Q: The target is a rhodanese-related sulfurtransferase from Cytophagales.

Target sequence: MKKLLLFCALCWLTLLQACGQSTDRAYVLMLEGLYQKTVPTIDPLELRTALTFDAVKPLLIDTRQREEYEVSHLKGARFMDYETFDVDALQEVPKDTPIVVYCSVGYRSERVGELLKAAGFTKVRNLYGGLFEWVNRGYAVHNSQGRTNKVHAYSKTWGVWLQKGEKVYGKE

Starting binder: MSRETRELVERTIAVLRRRGLPEELFEASVRLLERMGNAPPSSRAGQIIQKAIENDDGAELLATYVVRKVARAMQ

Backbone model:
């Protein structure tokens, strides 16, 4: 009986962590086809909860290009470009540190998450739906000048998935 | 319990109810939430309550936090 209740509780936690209840259905279907599911995801609500309340906050890694990061990013995120990612830059980080990787939609960051797992990091999660879903939920982004509504949309094609904020396609 | 804390707790219970949790998980979550609301403001629980009050979506965040804590304790 306790094992059945534990299983039901775990199923409910998985359902709360799966497809975001507020995530656009078309975006969910696109992400389903995009993700290889090699790195467990974290829902934006769960990440925002952890950032707000947890004593040990996850290390946030922005895996985009510098131009994208400079427009806006998650507050406190460390920039580590996907194309030049070097796990040795994290050699001083304990392997049990909670880490959340993200990019625009979660593709590039899933690749970085794979590299982190291969390097022995045990608590790596990929932000579900990336920065676009974070912004679509109405959550804040920042740059060197503070809070901003600007979000680098990557391209006009990918930018269709960014439903809120001010879309930017360059450094401007 | 202050008026702000009571209002937050009530809003958070409403969030928990809307989530359709298994009865045992819901009841344990409400019990933890009420203990946190009655905790001293200087305690860890009191600090979490204060941070939730300071956020416009604090009831959603607090509900998510409480359910996670209870579910992990059930494992």
């Amino acid at each position: 009986m306790k094992k059945l209740l534990l299983f039901c509780a775990l199923c409910w936690l998985t359902l709360l962590q799966a497809c975001g209840q507020s995530t656009d259905r078309a975006y969910v279907l696109m992400l389903e086809g995009l993700y290889q599911k090699t790195v467990p995801t974290i829902d934006p609500l769960e990440l925002r909860t952890a950032l707000t309340f947890d004593a040990v906050k996850p290390l946030l890694i922005d895996t985009r290009q510098r131009e994208e990061y400079e427009v806006s990013h998650l507050k406190g995120a460390r920039f580590m470009d996907y194309e030049t990612f070097d796990v040795d830059a994290l050699q001083e980080v304990p392997k049990d540190t909670p880490i959340v990787v993200y990019c625009s939609v979660g593709y590039r960051s899933e690749r970085v998450g794979e590299l982190l797992k291969a390097a022995g990091f045990t608590k790596v999660r990929n932000l579900y739906g990336g920065l676009f879903e974070w912004v679509n939920r109405g959550y804040a982004v920042h740059n060197s000048q503070g809070r901003t509504n600007k979000v680098h949309a990557y391209s006009k094609t990918w930018g269709v998935w960014l439903q809120k904020g001010e879309k930017v396609y360059g450094k401007e | 319990m202050s008026r702000e804390t009571r209002e937050l707790v009530e809003r958070t219970i409403a969030v928990l109810r809307r989530r359709g949790l298994p009865e045992e998980l819901f009841e344990a979550s409400v019990r933890l939430l009420e203990r946190m609301g009655n905790a001293p403001p200087s305690s860890r629980a009191g600090q979490i309550i204060q941070k939730a009050i300071e956020n416009d979506d604090g009831a959603e965040l607090l509900a998510t936090y409480v359910v996670r804590k209870v579910a992990r304790a059930m494992q």

A: Every structure and outcome here reflects a computed view of the interface, with nothing measured at the bench.

Q: In the first round, is p.Tyr65Met an upgrade over the starting binder?

A: No, it's a large predicted downgrade. Tyr65, in the binder's fourth helix, rests against target Phe53. Methionine reaches both Phe53 and target Thr49, but the binder shifts position. A flexible chain may support Phe53 less well than an aromatic ring. Tyr65 stays.

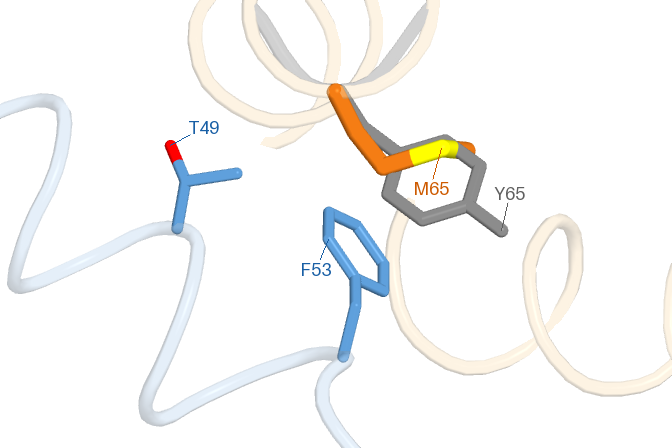
The p.Tyr65Met site by target Thr49 and Phe53, with the old binder overlaid on the new pose, the old side chain gray, the new orange and target residues blue. Throughout, dashed lines are the polar contacts of just the one model drawn; the discussion ignores those that don't recur across predictions.

Q: Is p.Arg19Ile likely to strengthen binding?

A: No, it's predicted to weaken it greatly. In the first helix, arginine grazes target Trp12 and Leu45, whereas isoleucine settles against target Trp12 and Leu16. Meanwhile binder Arg68 switches its salt bridge from target Asp54 to Glu46 and nears the target's like-charged Arg125. That rearrangement may outweigh the new hydrophobic contact. Arg19 stays.

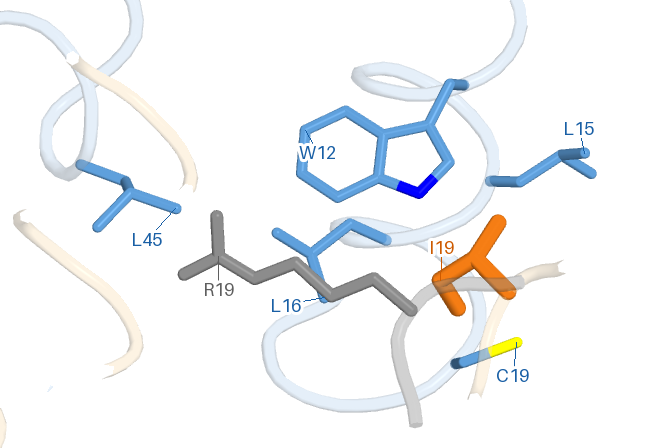
The p.Arg19Ile site with target Trp12, Leu16 and Leu45.

Q: Does p.Asn55Leu compromise binding relative to the running best?

A: No, it's a predicted improvement, and it carries forward. This loop position gives up a hydrogen bond to target Arg48, and leucine only brushes target Arg48 and Thr52. However, binder Lys51 no longer sits near target Lys57, so reduced repulsion may contribute.

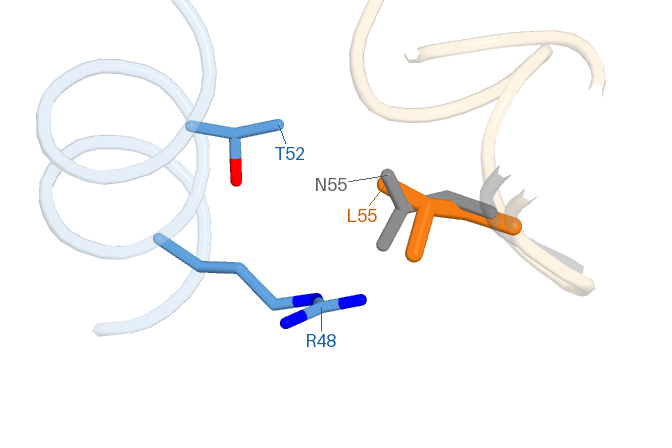
The p.Asn55Leu site with target Arg48 and Thr52.

Q: Suppose someone swaps in p.Arg68Pro and p.Ala71Leu. Would that be an upgrade?

A: No, a predicted downgrade, so neither is kept. The fourth helix loses Arg68's salt bridge to target Asp54 and Ala71's faint contact with target Leu13, and neither replacement engages the target steadily. Proline may also distort the helix, though the edits' effects can't be separated.

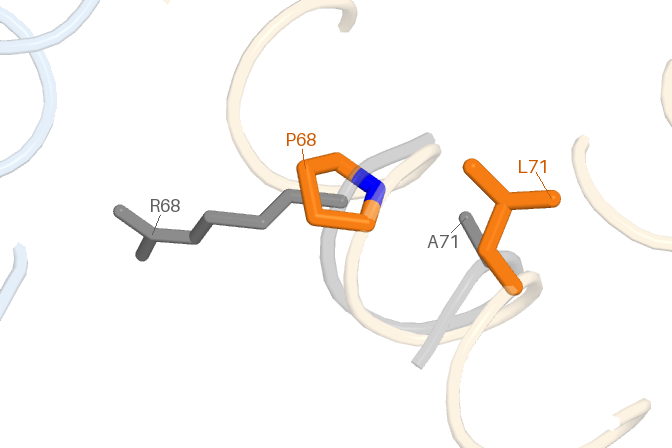
The p.Arg68Pro and p.Ala71Leu sites, with the old binder overlaid on the new pose.

Q: Is p.Leu21Ile an upgrade over the running best?

A: No, it's a sideways move in the prediction. Leu21, in a binder loop, lies against target Leu16, and isoleucine lets that contact go, suggesting it matters little. The running best is unchanged.

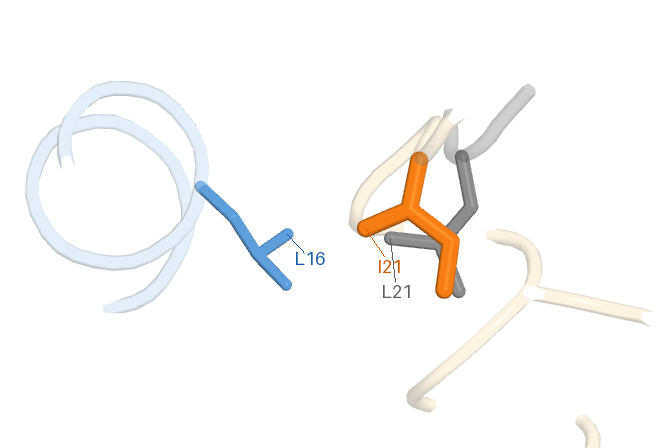
The p.Leu21Ile site with target Leu16.

Q: Are p.Leu16Ala and p.Val70Thr together likely to strengthen binding?

A: Yes, that's the prediction, and both are kept. These positions, in the binder's first and fourth helices, have no stable target contact before or after. The binder's placement changes, but the contacts don't explain the gain or say which edit matters.

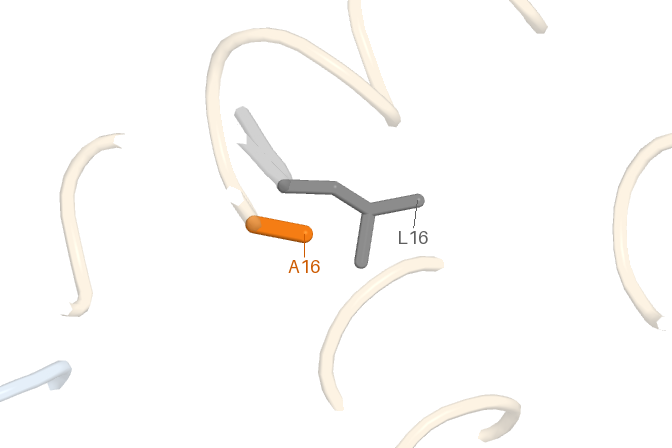
A close-up of p.Leu16Ala.

Q: Does p.Arg68Tyr compromise binding?

A: Yes, it's predicted to compromise it severely. The salt bridge to target Asp54 disappears, and tyrosine merely skims target Glu46. A neutral ring seems a poor substitute for a positive charge among these acidic residues. Arg68 stays.

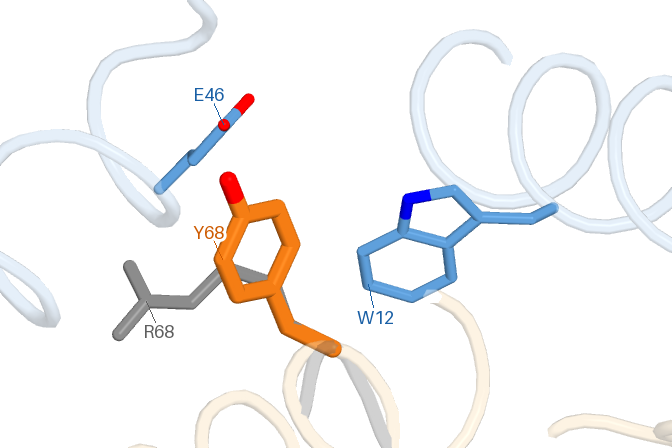
The p.Arg68Tyr site with target Trp12 and Glu46, the old binder overlaid on the new pose.

Q: Suppose p.Arg72Glu goes in. Would that be an upgrade?

A: Yes, a computed upgrade, and it joins the running best. Neither side chain at this fourth-helix position holds on to the target. Glutamate might pair favorably with binder Arg68 a turn away, but the target contacts offer no explanation.

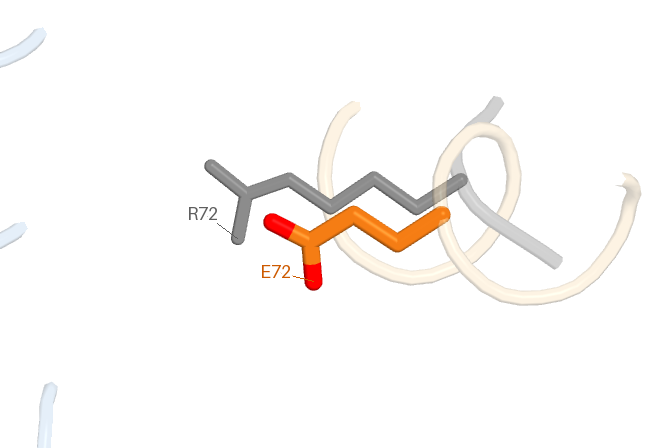
A close-up of p.Arg72Glu.

Q: Are p.Ala45Glu and p.Ala71Arg an upgrade over the running best?

A: Yes, the pair is a predicted upgrade and carries forward. Neither position, in the third and fourth helices respectively, has lasting target contact before or after. Elsewhere, binder Arg44 gains a hydrogen bond to the backbone of target Asp54, and binder Thr64 meets target Leu45. The benefit may be indirect, and this round isolates neither edit.

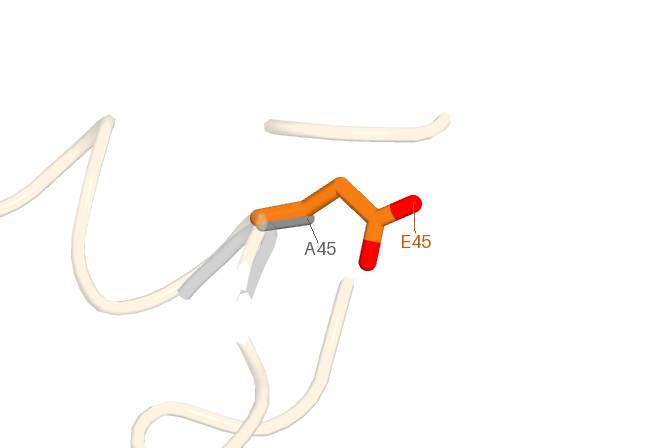
A close-up of p.Ala45Glu.

Q: Are p.Ala14Arg and p.Glu23Arg likely to strengthen binding?

A: No, they're predicted to be about neutral, and aren't kept. These first- and second-helix positions form no steady target contacts either way. Binder Arg44 loses its bond to the backbone of target Asp54 but also escapes the positive charge of target Lys57, changes that may offset each other.

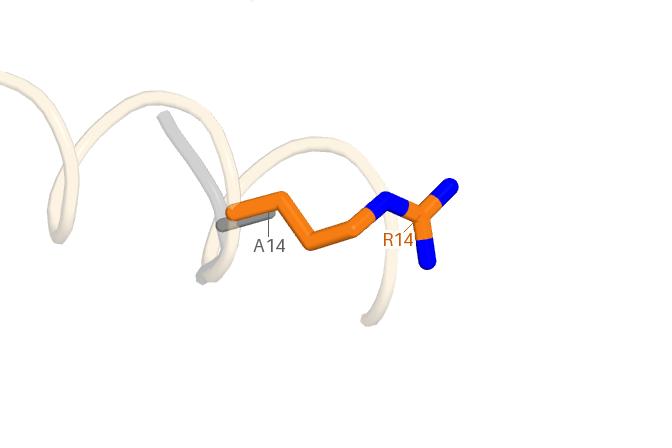
A close-up of p.Ala14Arg.

Q: Does p.Arg44Val compromise binding relative to the running best?

A: No, predicted binding roughly matches it. Arg44, in the third helix, hydrogen-bonds to the target backbone at Phe53 and Asp54 and leans on target Ala55. Valine keeps none of this. Perhaps relief from repulsion by target Lys57 compensates. With nothing gained, Arg44 stays.

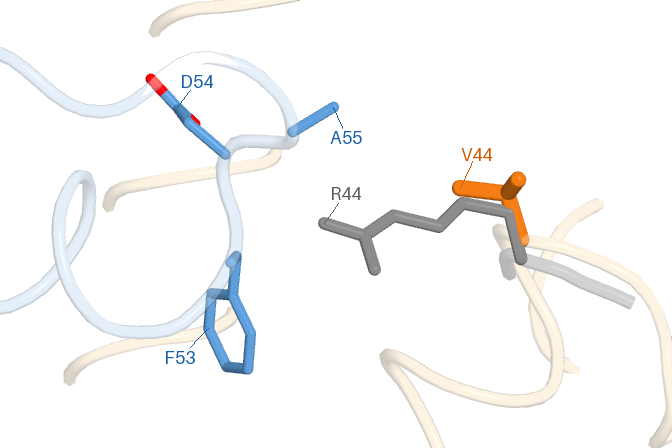
The p.Arg44Val site with target Phe53, Asp54 and Ala55.

Q: Suppose someone swaps in p.Arg68His. Would that be an upgrade?

A: No, a modelled downgrade, and it's dropped. The salt bridge to target Asp54 gives way to a glancing contact with target Glu46, which binder Thr64 stops touching. Histidine is shorter than arginine and mostly uncharged, which probably explains the loss.

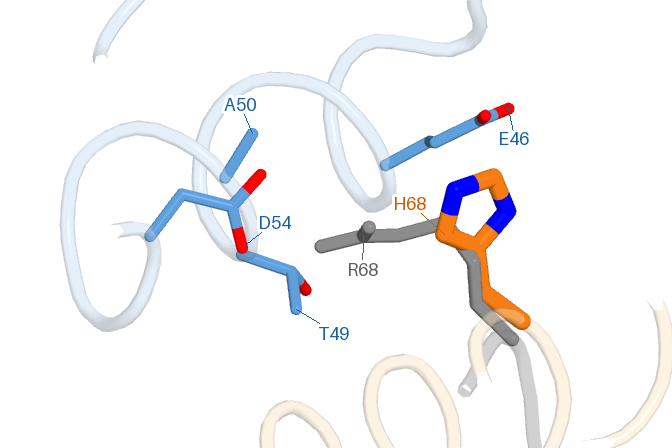
The p.Arg68His site with target Glu46, Thr49, Ala50 and Asp54.

Q: Is p.Ala52Phe an upgrade over the running best?

A: No, it's a steep predicted downgrade. Ala52, in the third helix, sits against target Phe53. With phenylalanine the binder can't be placed reliably, so its contacts are uncertain. Plausibly, a ring won't fit where a methyl group does. Ala52 stays.

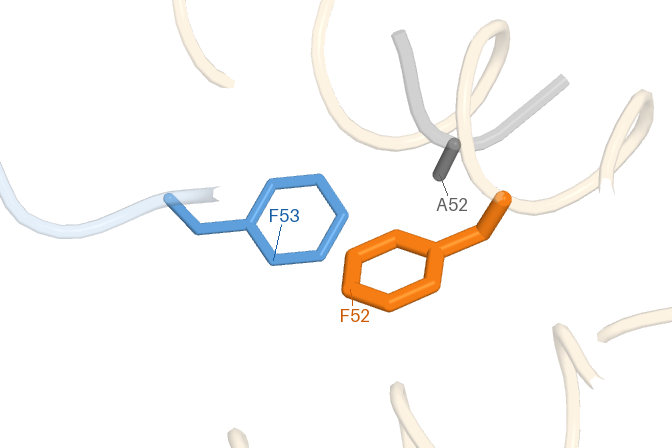
The p.Ala52Phe site with target Phe53.

Q: Are p.Ile48Tyr and p.Glu60Leu likely to strengthen binding?

A: No, they're expected to weaken it sharply, and both are dropped. In the third helix, Tyr48 retains isoleucine's contact with target Phe53 and adds a hydrogen bond to its backbone. In the fourth, Leu60 touches target Leu45 as glutamate does. But binder Arg44 loses its hold on target Phe53, Asp54 and Ala55. Since removing Arg44 is tolerated, crowding by tyrosine or loss of the glutamate may matter more.

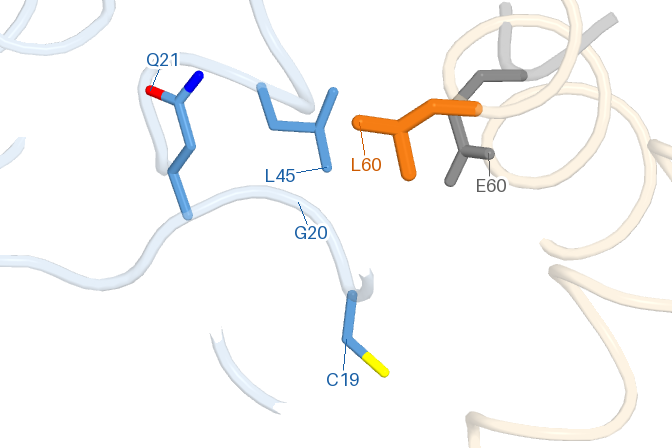
The p.Glu60Leu site with target Cys19, Gly20, Gln21 and Leu45.

Q: Do p.Glu60Pro and p.Leu61Val compromise binding?

A: Yes, predicted binding suffers, so neither is kept. Proline has only slight contact with target Leu45, where glutamate fits closely. Binder Leu61 spans target Arg48, Thr49, Thr52 and Phe53, while the shorter valine misses Thr52. Binder Arg44 also loses contact with target Asp54 and Ala55. Thinner packing or a destabilized fourth helix could be responsible.

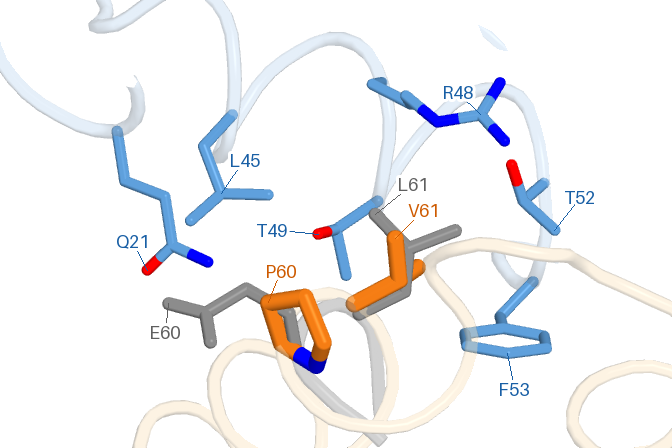
The p.Glu60Pro and p.Leu61Val sites with target Leu45, Arg48, Thr49, Thr52 and Phe53.

Q: Suppose p.Arg68Ser goes in. Would that be an upgrade?

A: No, a predicted downgrade. Serine has no steady contact to replace the salt bridge with target Asp54, and binder Arg44 loses its bond to that residue's backbone. Small and large replacements both fare worse, which points to arginine's charge and reach. Arg68 stays.

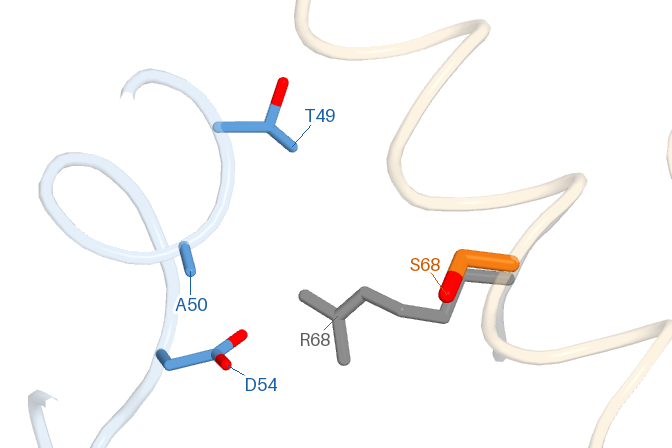
The p.Arg68Ser site with target Thr49, Ala50 and Asp54.

Q: Is p.Ala52Leu an upgrade over the running best?

A: No, it's a major computed downgrade, and alanine stays. Leucine still touches target Phe53, but binder Lys51 loses contact with target Thr52, and binder Arg44 loses its bond to the backbone of target Asp54. As with phenylalanine, extra bulk probably disturbs a close fit.

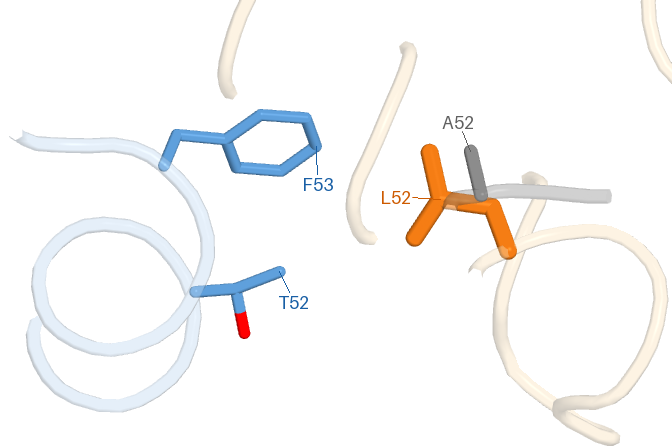
The p.Ala52Leu site with target Thr52 and Phe53.

Q: Which design is best overall?

A: The one carrying p.Leu16Ala, p.Ala45Glu, p.Asn55Leu, p.Val70Thr, p.Ala71Arg and p.Arg72Glu. Its predicted binding is far better than the starting binder's, and its interface is modelled with confidence.

Final binder: MSRETRELVERTIAVARRRGLPEELFEASVRLLERMGNAPPSSREGQIIQKAIELDDGAELLATYVVRKTREAMQ

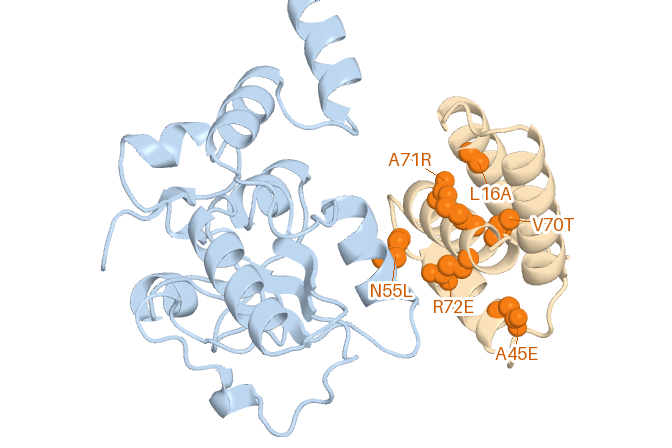
The whole final complex, with the target pale blue, the binder pale orange and side chains that differ from the start as orange spheres.

Q: What does this target want from a binder?

A: The predictions favor a snug, largely hydrophobic pocket around target Phe53, formed by binder Ile48, Lys51, Ala52, Leu61 and Tyr65. Single edits support a small side chain at position 52 and tyrosine over methionine at 65. The case for Ile48, Leu61 and nearby Glu60 is less direct, resting on paired edits. Binder Glu60 and Thr64 extend the packing along the target helix around Leu45.

Beside the pocket, the predictions favor a long, positive side chain at binder position 68 to pair with target Asp54. Binder Asp57 also forms a salt bridge, with target Arg48, though no edit tests it. Binder Arg44 looks well connected, yet valine does about as well, and the favorable edits all lie at the rim of the interface or outside it.

The predictions argue against bulk at position 52, against changes that break the pairing of binder Arg68 with target Asp54 and, more tentatively, against proline in the fourth helix.